Interviewer: The target is bacterial redox-active disulfide protein 2: MVEAEAAKTIAGVKVLGSGCAKCHALEDATRAALAELHMETTIDHVTDFSQIATYGVMTTPALVVDDKVVSYGKVLKKDEAKALIQKVRG

The starting minibinder is: SLSFRDNLGRKFRVIVEDKDGNIETVIVIPMITADGKRVMVVIDDPDDDAFIIYADVNDDDLEDQIRKGLDSMLKYQGKSSVKSFRMELLN

Predicted complex (target, then binder):
């Protein structure tokens, strides 16, 4: 059940933000974290602010894992992103 | 005065001065989220972070909402509060 739930939400990794340098850095760190976890590395970069705001974040960039906001307003290092992904999916 | 509800999606250039005399220019866009919330997106650089302000549903005065949002943004940035601002519709 847990593994099926994780597989069901692989496409649910999202980076929220306008496409700034911080957004790309967060995306890169997150992709590296997913690769180390042997998870799907597809990340949806959401740039539409009407959609971004539905997540309730106060600033961008933000990281969403399986519909849960795990970070906003900071650029995570790879190991930080890895820990947050594991906390949601693990 | 300008109505929040009548200006959804419009871009406003806002020039704000804080009480320390610092001046900055931001773009403010009032909008409704996909789930129906009133927000203002504040962008000070097209390639930089956005600040998202969740607007008070009981206040349709756009200028007042922008002032409140700018106060929140400046406070988050560790800056002094709004002294004055001027706004200009871009489109």
């Amino acid at each position: 059940m847990v593994e099926a739930e994780a597989a069901k939400t692989i496409a649910g990794v999202k980076v929220l933000g306008s496409g700034c340098a911080k957004c790309h850095a967060l995306e890169d760190a997150t992709r590296a974290a997913l690769a180390e976890l042997h998870m799907e590395t597809t990340i949806d970069h959401v740039t539409d602010f009407s959609q971004i705001a539905t997540y309730g974040v106060m600033t961008t960039p933000a990281l969403v894992v399986d519909d849960k906001v795990v970070s906003y307003g900071k650029v995570l290092k790879k190991d930080e992103a890895k820990a947050l992904i594991q906390k949601v999916r693990g | 005065s300008l109505s929040f509800r009548d200006n959804l999606g419009r871009k406003f250039r806002v020039i704000v001065e804080d009480k320390d005399g610092n001046i900055e220019t931001v773009i403010v866009i009032p909008m409704i989220t996909a789930d129906g919330k009133r927000v203002m997106v504040v962008i000070d650089d097209p390639d930089d972070d956005a600040f998202i302000i969740y607007a008070d549903v009981n206040d349709d005065d756009l200028e007042d909402q922008i002032r409140k949002g700018l106060d929140s943004m400046l406070k988050y940035q560790g800056k002094s509060s709004v002294k004055s601002f001027r706004m200009e519709l871009l489109n």

All structures and binding effects here are model predictions, and experiments might show something different.

How does the binder swap V57→P fare?

Designer: V57 sits in a loop with no steady target contact. The candidate is predicted to bind more tightly and becomes the template, the design that further swaps build on. Proline makes no steady contact either, though it may stiffen the loop.

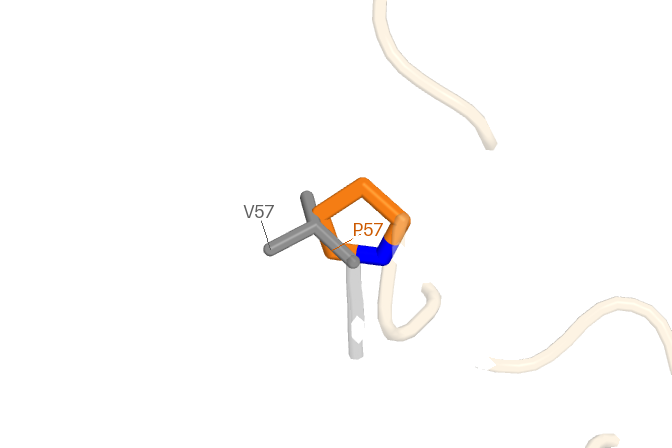
V57→P, with the old side chain gray and the new one orange; target residues, blue in close-ups, are too distant to appear. In every panel, a dashed line is a polar contact in that particular model; the text counts only contacts that most of the models share.

Interviewer: What about M40→V/D44→I/D48→G/D49→T?

Designer: In strand 3, M40 and D44 have no steady target partners. In strand 4, D48 grazes target S18, C20 and T60, while D49 forms a salt bridge with target K22. Predicted binding is much tighter, so this becomes the template. V40 packs against target A53, and I44 and V42 against target F49. The G48 backbone hydrogen-bonds to target S18, and T49 to target K22, while binder V39 and V41 lose their contacts. Better hydrophobic cover of F49 may help, but no single swap can be credited.

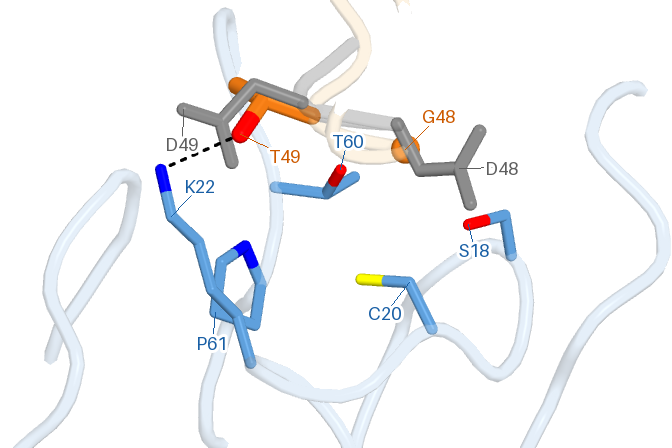
D49→T/D48→G beside target S18, C20, K22, T60 and P61.

Interviewer: And Y76→V?

Designer: Y76, in the binder's helix, rests against target M58. The swap is predicted to be neutral, and the template stays. Valine loses the contact, which suggests it contributes little.

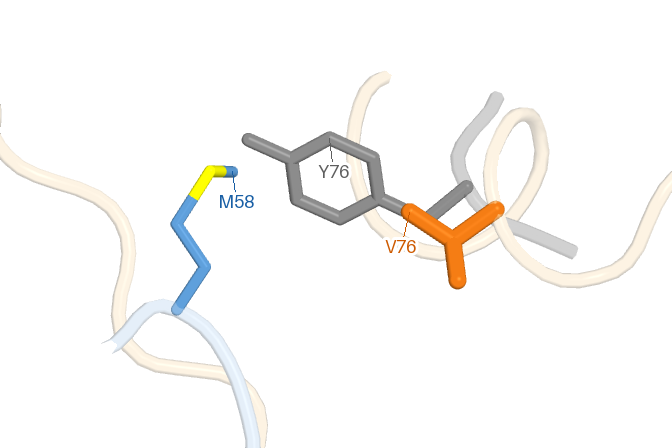
Y76→V beside target M58.

Interviewer: What happens with G48→S/A50→D/F51→W/I52→R?

Designer: All lie in strand 4. G48, A50 and I52 make backbone hydrogen bonds to target S18, T60 and M58 respectively. A50 also touches target F49, F51 target T59, and I52 target A53. This candidate is predicted to bind much more weakly and is dropped. No reliable bound arrangement emerges. Charges at hydrophobic contacts are a plausible cause, though the swaps aren't separated.

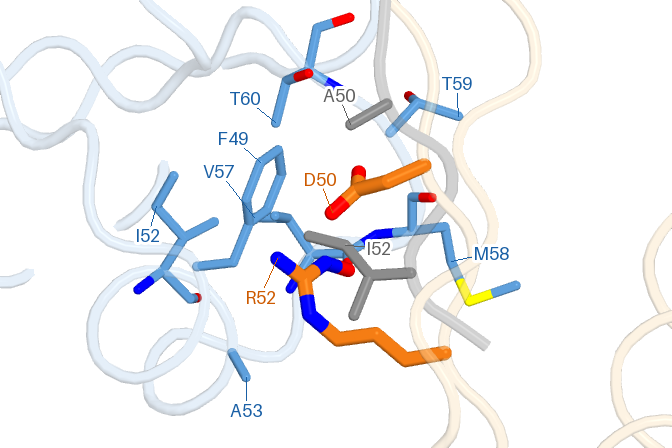
A50→D/I52→R with target residues including F49, A53, M58 and T60.

Interviewer: How about M31→S/D35→L/G48→F/F51→S?

Designer: M31, in strand 2, lies against target F49 and S50, and loop residue D35 against target T54. G48 bonds to target S18, and F51 meets target T59. The set is predicted to be strongly deleterious and isn't kept. The binder can't be placed with confidence, so lost packing and crowding at position 48 are only guesses.

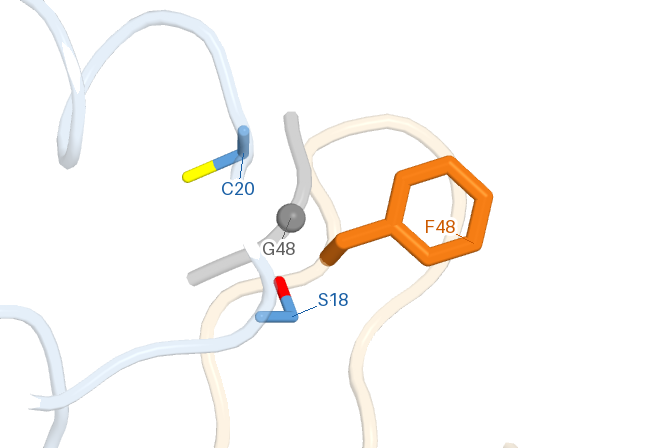
G48→F beside target S18 and C20.

Interviewer: What does A50→T do alone?

Designer: A50 nestles against target F49 and T60, pairing its backbone with that of T60. Predicted binding is much weaker, so alanine stays. Threonine keeps the same contacts, which leaves the loss unexplained. Its branched, polar side chain may fit poorly beside the aromatic ring.

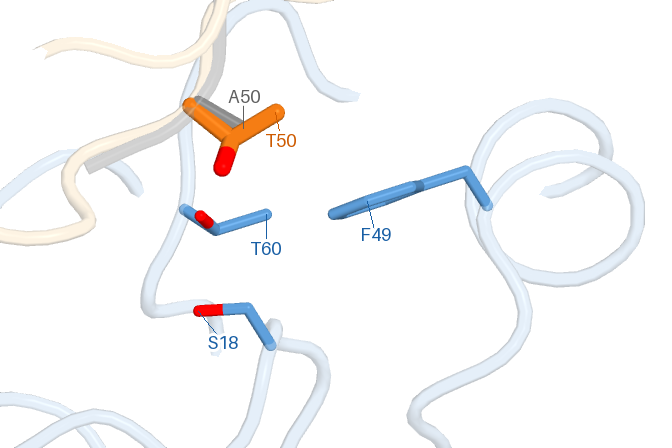
A50→T among target S18, F49 and T60.

Interviewer: And A34→V/V40→L/T49→I/Y54→R?

Designer: Loop residue A34 touches target S50 and Q51 and bonds to the S50 backbone. V40 meets target A53, and T49 bonds to target K22. Y54, in strand 4, hydrogen-bonds to the target backbone at A53 and V57 and covers target G56. The candidate is predicted to bind much more weakly and is set aside. V34 keeps the backbone bond but leans on target T54, I49 only packs against K22, and L40 and R54 have no steady contacts. Losing the tyrosine's bonds could matter, but the other swaps may share the blame.

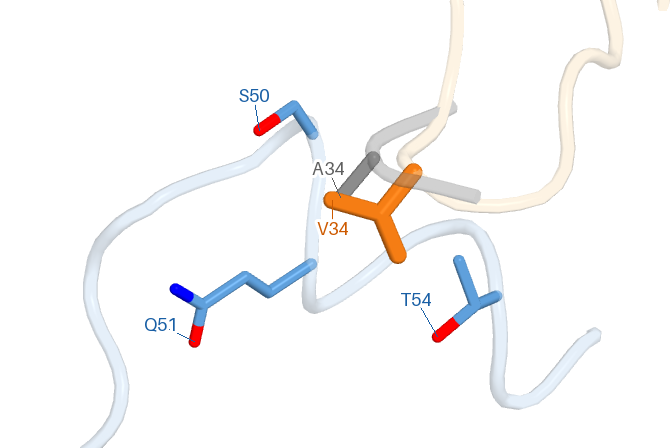
A34→V near target S50, Q51 and T54.

Interviewer: What about just A34→S?

Designer: Alanine has that backbone bond and its packing with target S50 and Q51. Serine is predicted to be neutral and isn't adopted. It loses Q51 but keeps both S50 interactions, which may be enough.

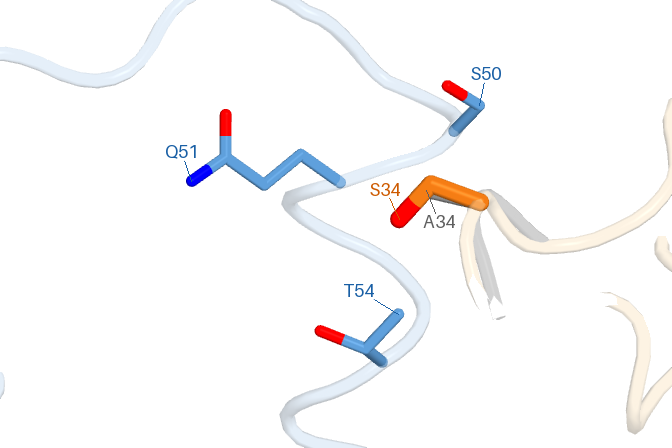
A34→S near target S50, Q51 and T54.

Interviewer: How does I53→Y fare?

Designer: I53 is in strand 4 but has no lasting contact with the target. The swap is predicted to be beneficial and joins the template. Tyrosine has no such contact either. Nearby, binder F51 gains target M58, T49 trades its hydrogen bond to target K22 for packing, and A50 stops packing against target T60. The benefit may be indirect, through how the strand sits.

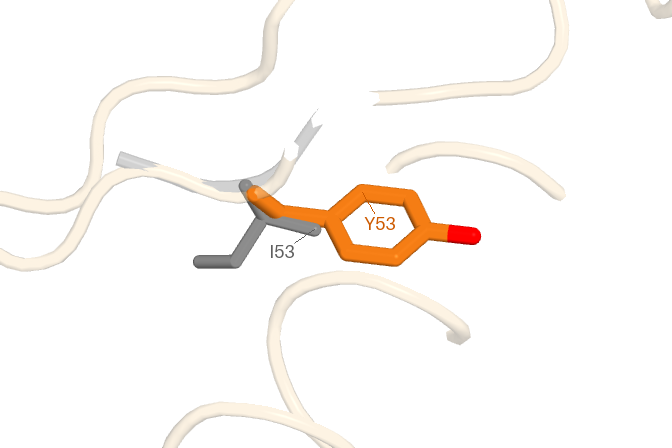
I53→Y, with no target residue near enough to draw.

Interviewer: And V40→L by itself?

Designer: V40 sits against target A53. With leucine, the binder is predicted to bind much more weakly, so valine stays. L40 still reaches A53, but binder M31 loses target F49 and S50, and binder T33 loses A53. The longer side chain may push its neighbours off the target helix.

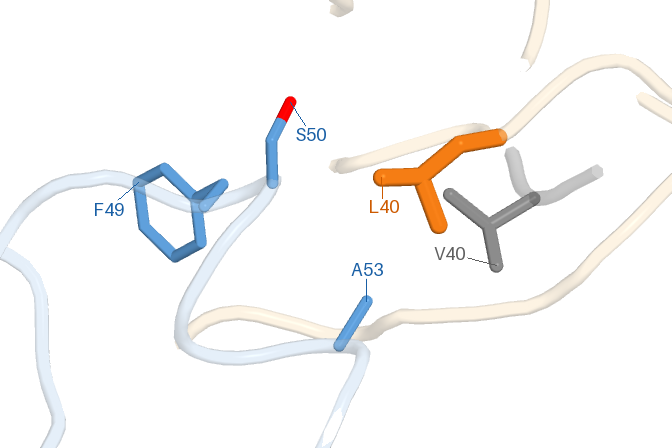
V40→L beside target F49, S50 and A53.

Interviewer: What comes of A34→N/V42→Y/A50→I/F51→N?

Designer: On the target, A34 contacts S50 and Q51, V42 contacts F49, A50 contacts F49 and T60, and F51 contacts M58 and T59. The combination is predicted to be deleterious, and the template stands. N34 still bonds to target S50, Y42 bonds to the target F49 backbone, I50 extends to target G17 and S18, and N51 bonds to target T59. Binder M31 and T33 lose their packing, perhaps displaced by the added bulk. The predicted loss is smaller than with A50→T, so size alone doesn't seem to explain position 50.

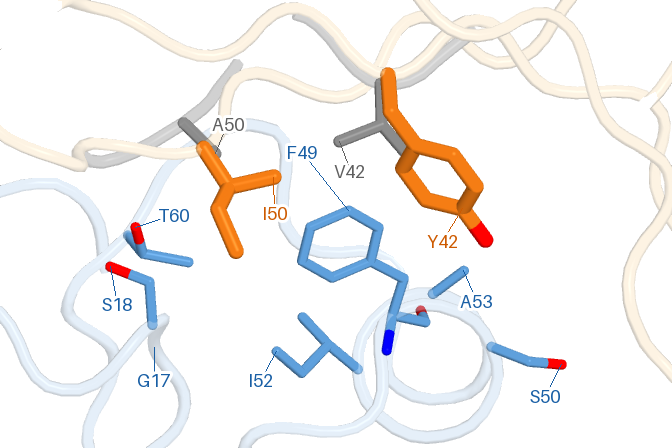
A50→I/V42→Y with target residues including G17, S18, F49, A53 and T60.

Interviewer: What about G48→H?

Designer: The glycine backbone hydrogen-bonds to target S18. Histidine is predicted to be strongly deleterious and is left out. It loses that bond and merely brushes target S18, C20 and T60, as the starting aspartate did. Binder A34 also loses its packing. Glycine probably permits a close approach or backbone shape that side chains hinder.

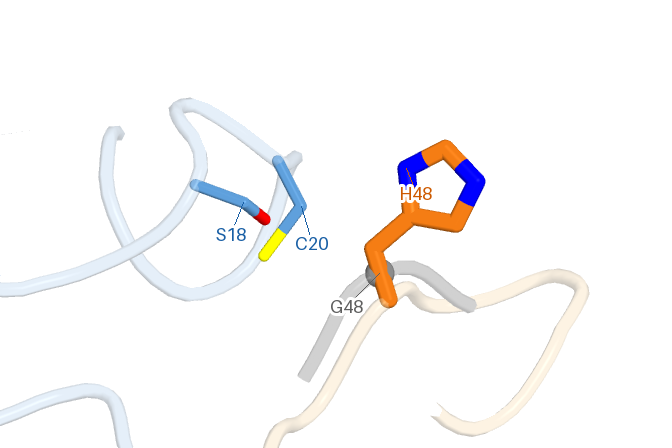
G48→H beside target S18 and C20.

Interviewer: And F51→L?

Designer: F51 lies across target M58 and T59. Predicted binding is about the same, so the template keeps phenylalanine. Leucine touches both residues, suggesting that a hydrophobic side chain suffices without a ring.

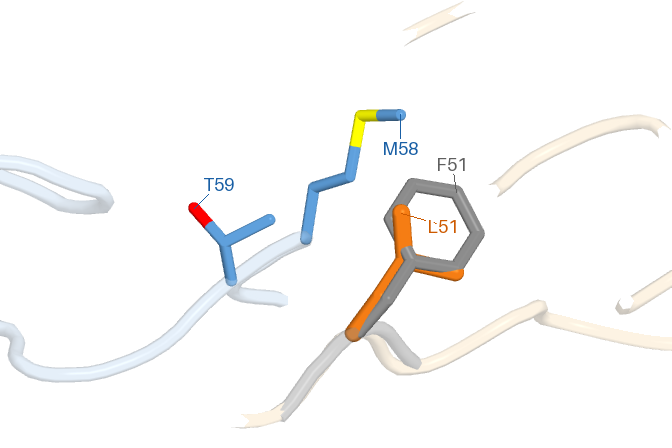
F51→L beside target M58 and T59.

Interviewer: How about V42→L?

Designer: V42 presses against target F49 from strand 3. The swap is predicted to be neutral and isn't carried forward. Leucine holds that contact, while binder V40 and I44 lose theirs, so its extra reach may simply redistribute the packing.

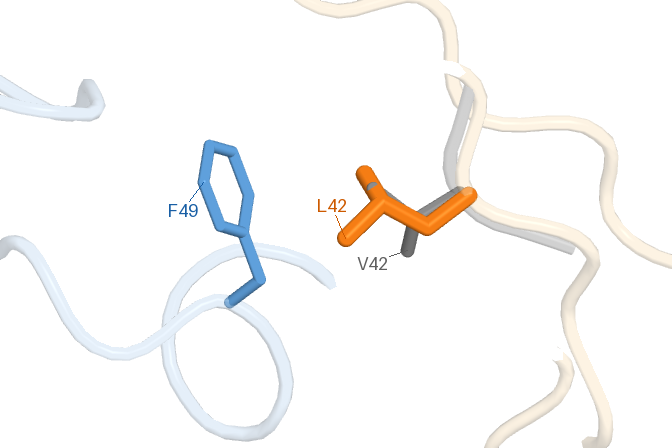
V42→L beside target F49.

Interviewer: What does M31→T do?

Designer: M31 touches target F49 and S50. Binding is predicted to be essentially unchanged, and methionine stays. Threonine only skims S50, and binder D35 loses target T54. These contacts seem dispensable, so M31's lost packing in earlier candidates may have been a symptom of poor fit.

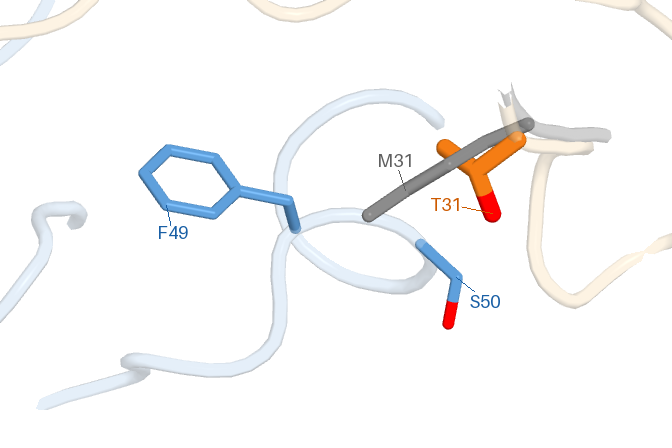
M31→T beside target F49 and S50.

Interviewer: And A34→S, now that the template carries Y53?

Designer: A34 still touches target S50 and Q51 and bonds to the S50 backbone. Serine is again predicted to be neutral, leaving the template as it is. This time it preserves all those contacts, probably because it is nearly as small.

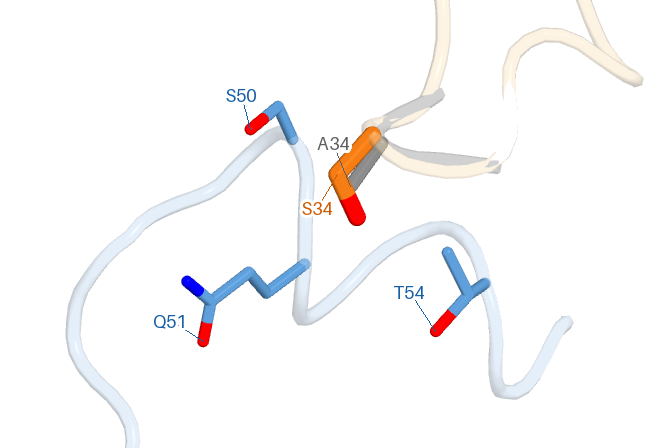
A34→S with target S50, Q51 and T54.

Interviewer: What about A34→G?

Designer: Starting from the same contacts with target S50 and Q51, this candidate is predicted to bind about as tightly, and alanine stays. Glycine loses the packing but retains the backbone bond, which suggests the side chain adds little.

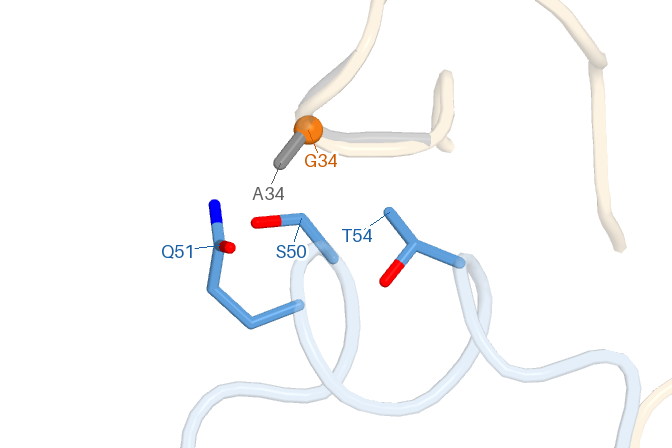
A34→G with target S50, Q51 and T54.

Interviewer: Which design is best overall?

Designer: The template carrying M40→V/D44→I/D48→G/D49→T/I53→Y/V57→P, which is predicted to bind much more tightly than the start: SLSFRDNLGRKFRVIVEDKDGNIETVIVIPMITADGKRVVVVIIDPDGTAFIYYADPNDDDLEDQIRKGLDSMLKYQGKSSVKSFRMELLN

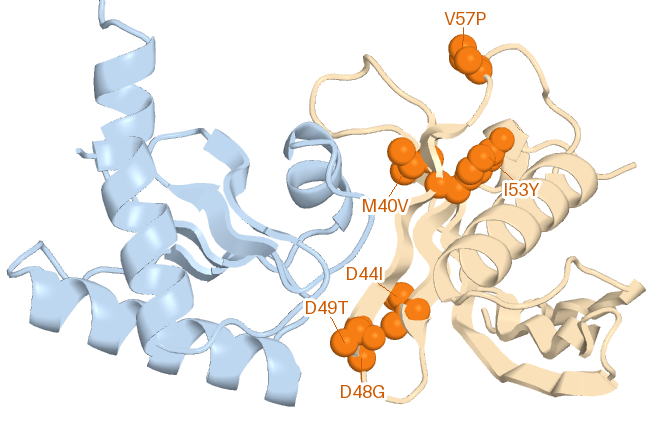
The whole final complex, with the target pale blue, the binder pale orange and side chains that differ from the start as orange spheres.

Interviewer: So what does this target want from a binder?

Designer: The predictions favor a strand whose backbone bonds to target S18, T60 and M58 through binder positions 48, 50 and 52. They prefer glycine at 48 and alanine at 50, and accept phenylalanine or leucine at 51. Binder I52 and Y54 look worth keeping, although they change only in groups.

They also favor hydrophobic cover for target F49 and A53, with valine at binder position 40, valine or leucine at 42, and probably isoleucine at 44. In the best design, target K22 meets binder T49 and forms a salt bridge with binder D47. Binder Y53 and P57 appear to help indirectly, while positions 31, 34 and 76 tolerate the single swaps tried.

The predictions argue against bulk at 48, threonine at 50, leucine at 40 and, less certainly, charges at 50, 52 and 54. Above all, they favor side chains that let the two backbones meet closely.